# Tuning a nanobody against an HMA domain protein

Target, an HMA domain-containing protein from Alphaproteobacteria: MKKFKNAILMTTLLIGLSLTSNMAFANTPSQALVTVNGLVCDFCARALDKVFTKQEAVEDIDVNLDTKLITIDFKPEQSLEEEKIKELITDSGYDVVDVEFKE

Starting nanobody: QVQLVESGGGLVQVGGSLRLSCVVSGSISDDYDIGWYRQAPGKRREMVADITSGGSADYAGSVKGRFTISRDNAKKTSYLQMNNVKPEDTGVYYCRLVGYNIYWGQGTQVTVSS

Backbone model:
Amino acid sequence: MKKFKNAILMTTLLIGLSLTSNMAFANTPSQALVTVNGLVCDFCARALDKVFTKQEAVEDIDVNLDTKLITIDFKPEQSLEEEKIKELITDSGYDVVDVEFKE
Amino acid sequence: QVQLVESGGGLVQVGGSLRLSCVVSGSISDDYDIGWYRQAPGKRREMVADITSGGSADYAGSVKGRFTISRDNAKKTSYLQMNNVKPEDTGVYYCRLVGYNIYWGQGTQVTVSS
Repeated sequence: MKKFKNAILMTTLLIGLSLTSNMAFANTPSQALVTVNGLVCDFCARALDKVFTKQEAVEDIDVNLDTKLITIDFKPEQSLEEEKIKELITDSGYDVVDVEFKE
Repeated sequence: QVQLVESGGGLVQVGGSLRLSCVVSGSISDDYDIGWYRQAPGKRREMVADITSGGSADYAGSVKGRFTISRDNAKKTSYLQMNNVKPEDTGVYYCRLVGYNIYWGQGTQVTVSS
């Protein structure tokens, strides 16, 4: 009985941890400004757009590879952690130079 | 430089129809996705419809069955056909292009009157 309740709590905690990671910020940023390097393609923004718009916390993404700047707008009181942003961008074929959060 | 210019906005009666156009100009790869977003006063900008380079369309639940997105690749133009419009469809409509970069138009006002 107690071990079954603990297993349910562990499952709920894992789901809550994903949302809690976003809520860990004392001042929730409204944007992340990501400076990137690399990648040569004609349709580079599609992968970034698909990957980031699937994230519940993301309201919008802007991609300007001429300035090498990706701007991620978050929904109110939501954000992504820096390590998640780096993962998503690296998996899309870019090198992350810098991540700056704005509020 | 890539530019997006929306047109066709204006005043439309509830239950009426309106067609928006987005013309893409400048030097850009032909392989892009394009969509329509809208922003009502005091609300956040929201996706309305999107059409991929291959012609696959997707819609927000609030507009399914009423709005139709299309594209004419020869004219580099996307259309949003708005049928059976409702007061909540009022707002500034923006086209958004996903290609090498992400590009936005300046928007066109749609006002639904009763």

The target's site spans a loop from Val40 to Phe43, a helix carrying Cys44, Ala45, Arg46 and Asp49, and a strand from Glu59 to Asn64 that leads into Leu65 and Asp66. The nanobody's CDR3 meets all three, while CDR1 and CDR2 reach the target's Arg46.

Nothing here was measured: every structure and every effect on binding is a model's prediction. Each variant is built on, and compared with, the best design so far, the incumbent. All substitutions are in the nanobody, numbered sequentially along its chain.

## 1. What does Asp33→Trp / Gly99→Leu do?

Asp33 in CDR1 packs against the target's Arg46 and forms a salt bridge with it. Gly99 in CDR3 makes a backbone hydrogen bond to target Ala45.

Prediction: The pair is computed to be strongly unfavorable, with no reliable docking. Losing the salt bridge may matter, but the two effects cannot be separated.

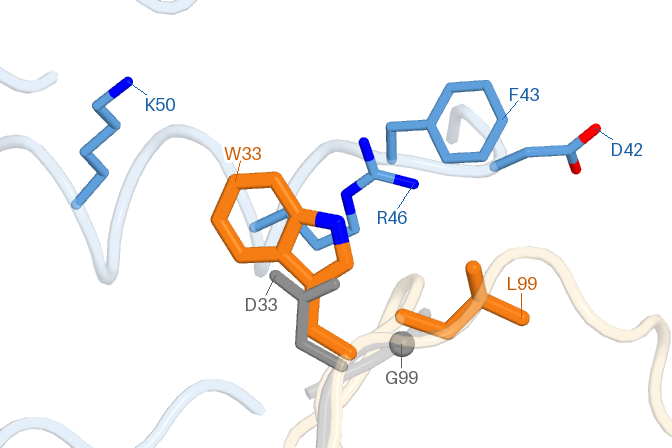
Asp33→Trp / Gly99→Leu near target Asp42, Phe43 and Arg46, with old side chains gray, new ones orange and target residues blue. The close-ups each come from a single predicted structure, whose polar contacts are dashed; the discussion ignores those that don't recur across predictions.

## 2. What about Asp33→Tyr?

This replaces the same partner of target Arg46 with a neutral aromatic.

Prediction: Binding is predicted to weaken. Tyr33 still packs on Arg46 and hydrogen-bonds to target Asp49, but the salt bridge goes, as does the nanobody's Ser53 bond to Arg46. The charge pair seems worth more than its replacement.

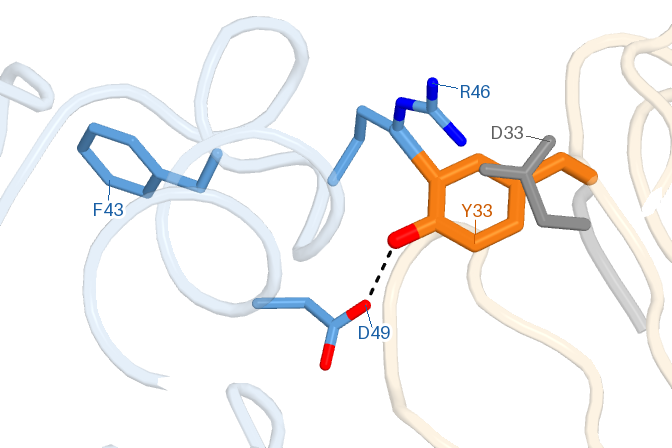
Asp33→Tyr beside target Phe43, Arg46 and Asp49.

## 3. How does Ser53→Asp fare?

Ser53 in CDR2 hydrogen-bonds to target Arg46.

Prediction: The substitution is computed to be unfavorable. Asp53 forms a salt bridge with Arg46, but the nanobody's Asp31 loses its own, and Gly99 loses its backbone bond. The acids may be competing for one arginine.

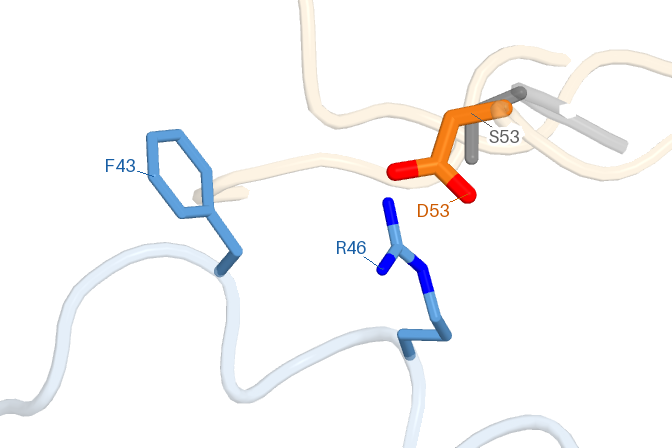
Ser53→Asp beside target Phe43 and Arg46.

## 4. What follows from Asp33→Glu / Gly99→Asp?

The acid paired with target Arg46 lengthens, and the glycine bonded to target Ala45 gains a charge.

Prediction: Binding is predicted to weaken sharply, and no convincing complex emerges. An extra acid near target Asp42 could be repelled, though neither substitution is tested alone.

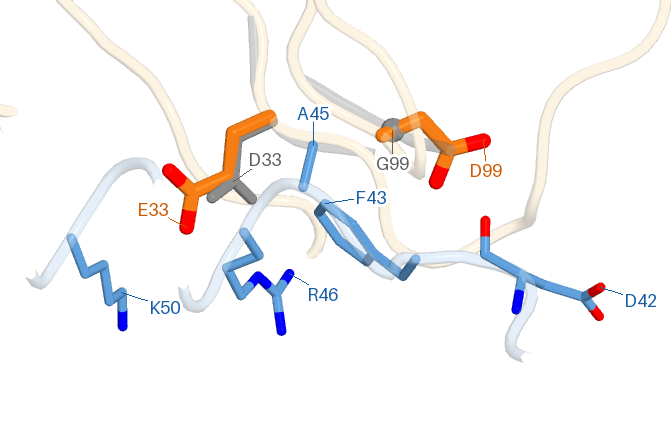
Asp33→Glu / Gly99→Asp laid onto the incumbent's pose, near target Asp42, Ala45 and Arg46.

## 5. What does Asp31→Ser / Asn101→Ser change?

Asp31 in CDR1 forms a salt bridge with target Arg46. Asn101 in CDR3 rests on target Val63 and Asn64 and hydrogen-bonds to Asp66 and the Leu65 backbone.

Prediction: This variant is computed to be highly unfavorable, and its placement is uncertain. Serine may be too short to preserve these contacts.

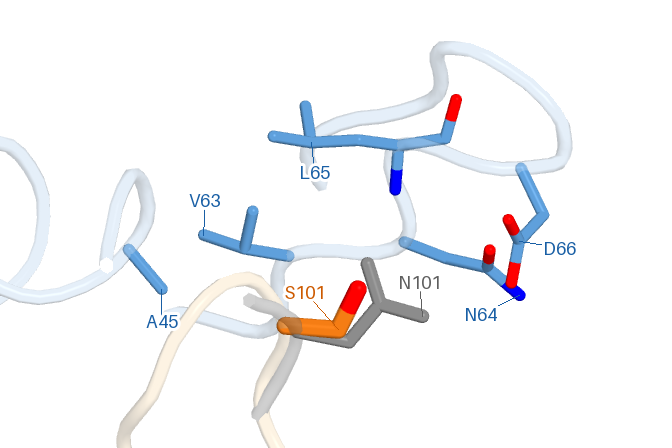
Asn101→Ser laid onto the incumbent's pose, by target Val63, Asn64, Leu65 and Asp66.

## 6. And Asp33→Glu / Asn101→Asp?

Asp33 pairs with target Arg46, while Asn101 bonds to target Leu65 and Asp66.

Prediction: A large loss of binding is predicted, without a dependable pose. Aspartate lacks asparagine's hydrogen-bond donor and would face another acid, a plausible cost, although Glu33 may contribute.

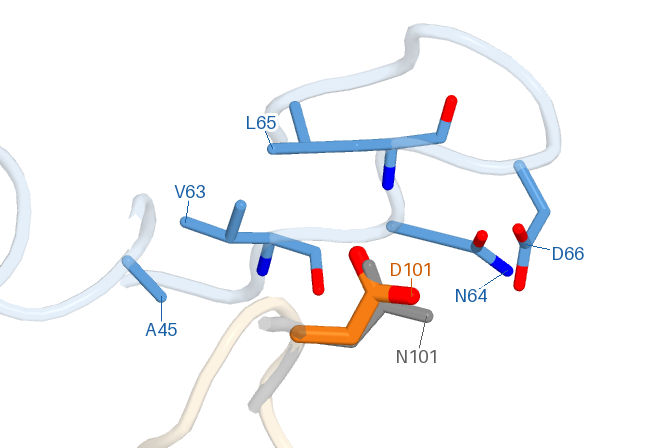
Asn101→Asp laid onto the incumbent's pose, by target Asn64, Leu65 and Asp66.

## 7. Where does Tyr32→Phe / Gly99→Arg lead?

Tyr32 in CDR1 has no consistent target contact. Gly99 holds target Ala45 through its backbone.

Prediction: The combination is computed to be very unfavorable and yields no trustworthy pose. The original contacts do not explain why.

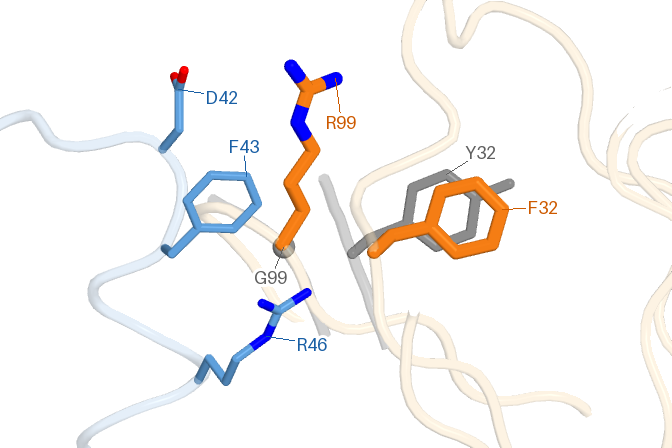
Tyr32→Phe / Gly99→Arg near target Asp42, Phe43 and Arg46.

## 8. How about Ser53→Phe / Val98→Tyr?

Ser53 bonds to target Arg46, and Val98 in CDR3 sits against the target helix at Ala45, Arg46 and Asp49.

Prediction: Binding is predicted to be much weaker, with no settled docking. Two new rings around Arg46 might crowd it, but either could be responsible.

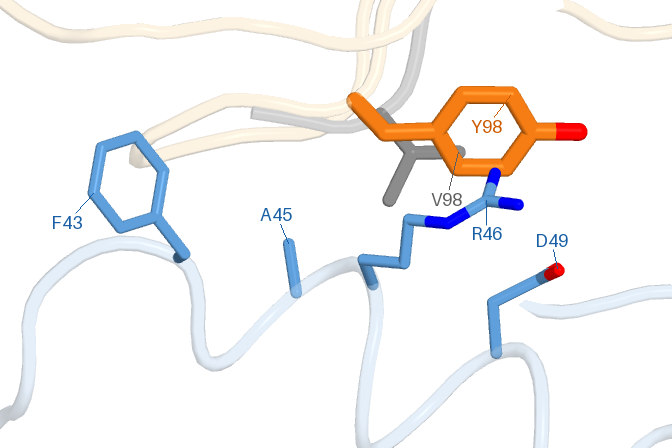
Val98→Tyr beside target Ala45, Arg46 and Asp49.

## 9. What does Val98→Trp do?

The valine on target Ala45, Arg46 and Asp49 becomes the largest aromatic.

Prediction: The substitution is predicted to strengthen binding and becomes the incumbent. Trp98 keeps all three contacts and adds a hydrogen bond to Asp49. Target Arg46 gains a salt bridge with the nanobody's Asp50 while releasing Asp31 and Ser53. The indole probably suits this helix by offering both a broad face and an NH donor.

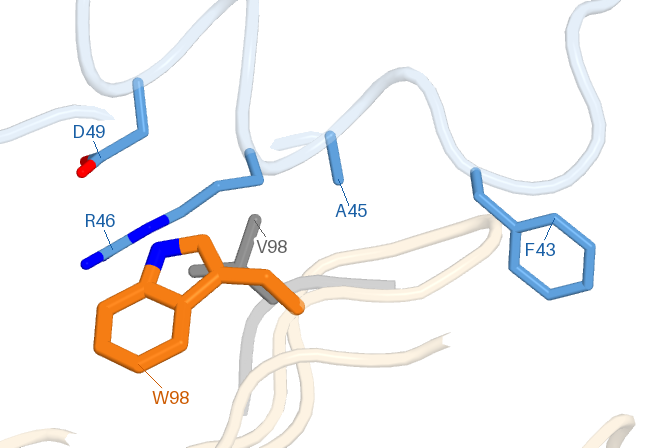
Val98→Trp beside target Ala45, Arg46 and Asp49.

## 10. What comes of Asp50→Trp / Tyr100→Val?

Asp50 in CDR2 now pairs with target Arg46. Tyr100 in CDR3 touches target Val40, Asp42 and Leu65, with a backbone bond to Asp42.

Prediction: The pair is computed to be strongly unfavorable, leaving no credible pose. Removing the salt bridge, shrinking the side chain at 100, or both could be responsible.

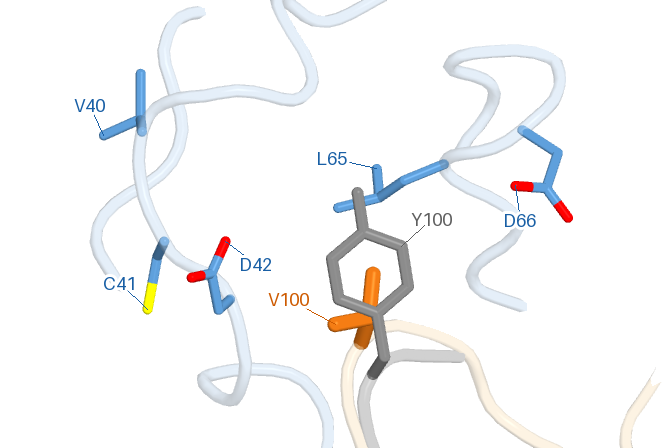
Tyr100→Val beside target Val40, Asp42 and Leu65.

## 11. What about Ser29→Lys / Tyr100→Arg?

Ser29 in CDR1 makes no lasting contact, while Tyr100 lies against target Val40, Asp42 and Leu65.

Prediction: This variant is computed to be favorable, and both substitutions carry forward. Lys29 forms a salt bridge with target Asp42. Arg100 forms one with Asp66, keeping the Val40 and Asp42 contacts. Gly99 adds a backbone bond to target Cys44 and Asp33 reaches target Phe43, though Arg96 loses its bridge to target Asp49. Positive charge likely suits these acidic loops, but the credit cannot be divided.

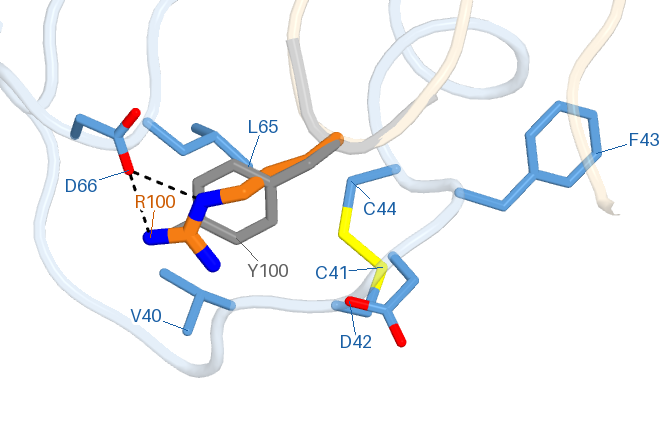
Tyr100→Arg among target Val40, Asp42, Leu65 and Asp66.

## 12. How does Trp98→Ile compare?

Trp98 covers target Ala45, Arg46 and Asp49 and hydrogen-bonds to Asp49.

Prediction: Binding is predicted to weaken greatly. Ile98 touches the same three residues but cannot make the hydrogen bond. The links from Asp50 to target Arg46 and Gly99 to target Cys44 also vanish, and salt bridges gained elsewhere do not compensate. The indole may help position its neighbors.

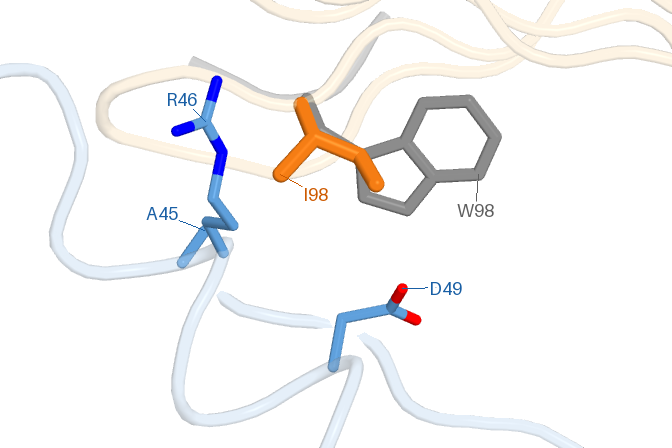
Trp98→Ile beside target Ala45, Arg46 and Asp49.

## 13. What happens with Arg96→Asp?

Arg96 in CDR3 forms a salt bridge with target Asp60 and hydrogen-bonds to the target's Ile61 backbone.

Prediction: The charge reversal is computed to be severely unfavorable, with no reliable pose. Aspartate cannot supply either interaction and is probably repelled by target Asp49 and Asp60.

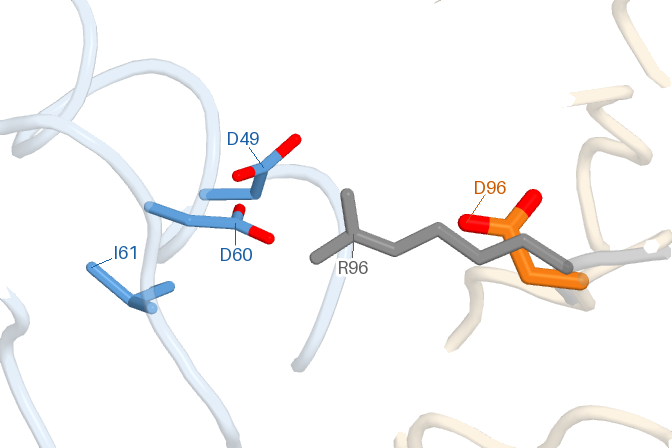
Arg96→Asp laid onto the incumbent's pose, near target Asp49, Asp60 and Ile61.

## 14. And Trp98→Leu?

Leucine replaces the ring that packs on the target helix and bonds to its Asp49.

Prediction: Much weaker binding is predicted. Leu98 retains packing on target Arg46 and Asp49 but loses Ala45 and the hydrogen bond. Arg96 shifts from target Asp60 and Ile61 to Asp49. As with valine and isoleucine, aliphatic packing appears to be a poor substitute for the indole.

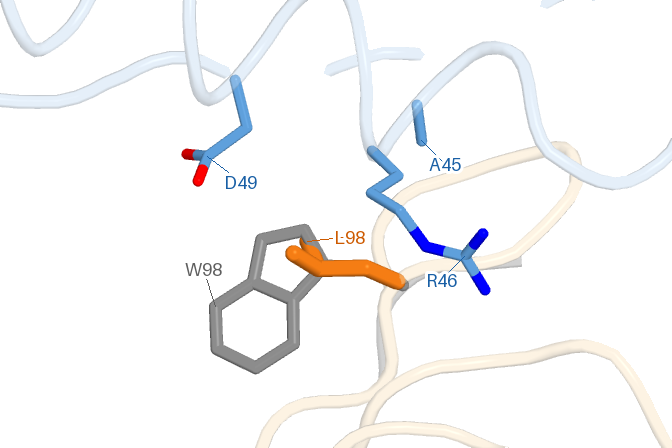
Trp98→Leu beside target Ala45, Arg46 and Asp49.

## 15. What does Gly99→Ile do?

Gly99 makes backbone hydrogen bonds with target Cys44 and Ala45.

Prediction: Binding is predicted to be essentially unchanged, so the incumbent stays. Ile99 keeps both bonds, while Arg100 stops packing on target Asp42. Backbone pairing seems to be what counts, so the earlier double variants do not show that glycine is required.

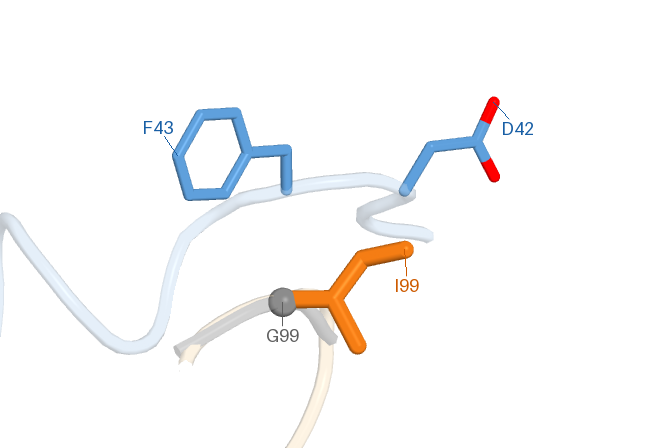
Gly99→Ile near target Asp42 and Phe43.

## 16. How does Lys29→Gly / Asp31→Arg fare?

Lys29 packs and forms a salt bridge with target Asp42, and Asp31 now rests on target Phe43.

Prediction: The pair is predicted to strengthen binding and becomes the incumbent. Gly29 makes no persistent contact, Arg31 stays on Phe43, and Arg96 regains its bridge to target Asp49. Arginine may suit the aromatic ring, or glycine may relax CDR1, but the contacts do not settle it. The Lys29 bridge appears dispensable here.

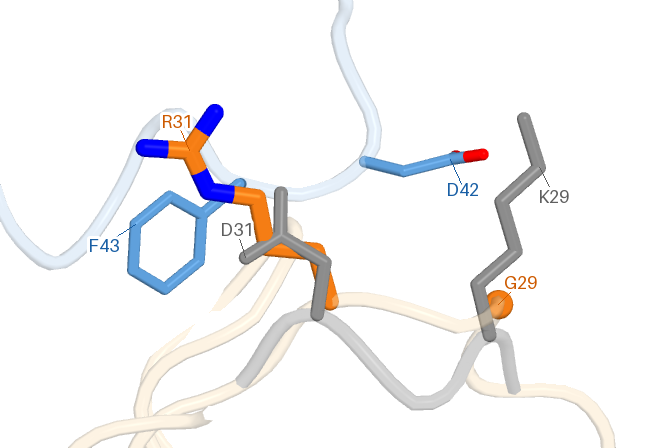
Lys29→Gly / Asp31→Arg near target Asp42 and Phe43.

## 17. What about Tyr32→His / Asn101→Arg?

Tyr32 only grazes target Phe43. Asn101 rests on target Asn64 and bonds to Asp66 and the Leu65 backbone.

Prediction: The variant is computed to be markedly unfavorable. His32 has no stable contact. Arg101 keeps Asn64 and forms a salt bridge with Asp66, but loses the Leu65 bond, which Arg100's backbone takes up. Gly99 lets go of target Cys44. A shifted CDR3 may be the cost, though His32 could share the blame.

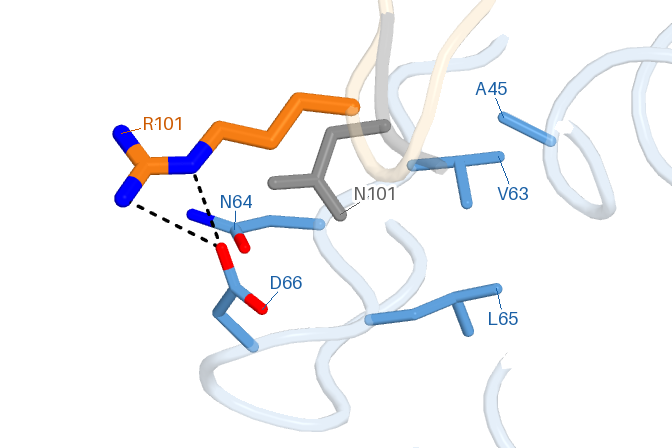
Asn101→Arg beside target Asn64, Leu65 and Asp66.

## What this target wants

The best design is variant 16, carrying Ser29→Gly / Asp31→Arg / Val98→Trp / Tyr100→Arg. It is predicted to bind far more strongly than the start, with a confidently modelled interface.

Final nanobody: QVQLVESGGGLVQVGGSLRLSCVVSGSIGDRYDIGWYRQAPGKRREMVADITSGGSADYAGSVKGRFTISRDNAKKTSYLQMNNVKPEDTGVYYCRLWGRNIYWGQGTQVTVSS

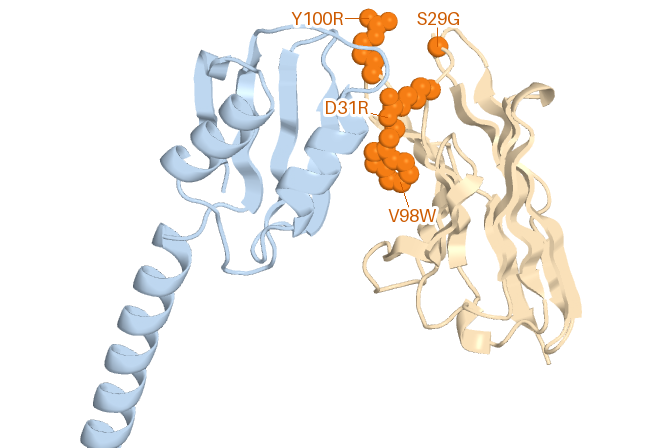
The final complex, with the target pale blue, the nanobody pale orange and side chains that differ from the start as orange spheres.

The predictions favor an interface carried by CDR3. Arg96 supplies positive charge for target Asp49 and Asp60, and Trp98 provides a broad ring on the helix with a donor for Asp49. Position 99 pairs its backbone with target Cys44 and Ala45, and either glycine or isoleucine serves. Arg100 links target Asp42 and Asp66, Asn101 offers a compact amide to Leu65 and Asp66, and Ile102 packs and hydrogen-bonds along the target's Ile61 to Val63.

Around that core, the favored design meets target Arg46 with Asp33 and Asp50, target Phe43 with Arg31, and target Glu59 with framework Arg44.

The predictions argue against an acid at 96 or 53, tyrosine at 33, and aliphatic residues at 98. Replacing Asn101 always fared badly, though only in double variants. A new salt bridge is no guarantee of better predicted binding, especially when backbone hydrogen bonds are lost along the way.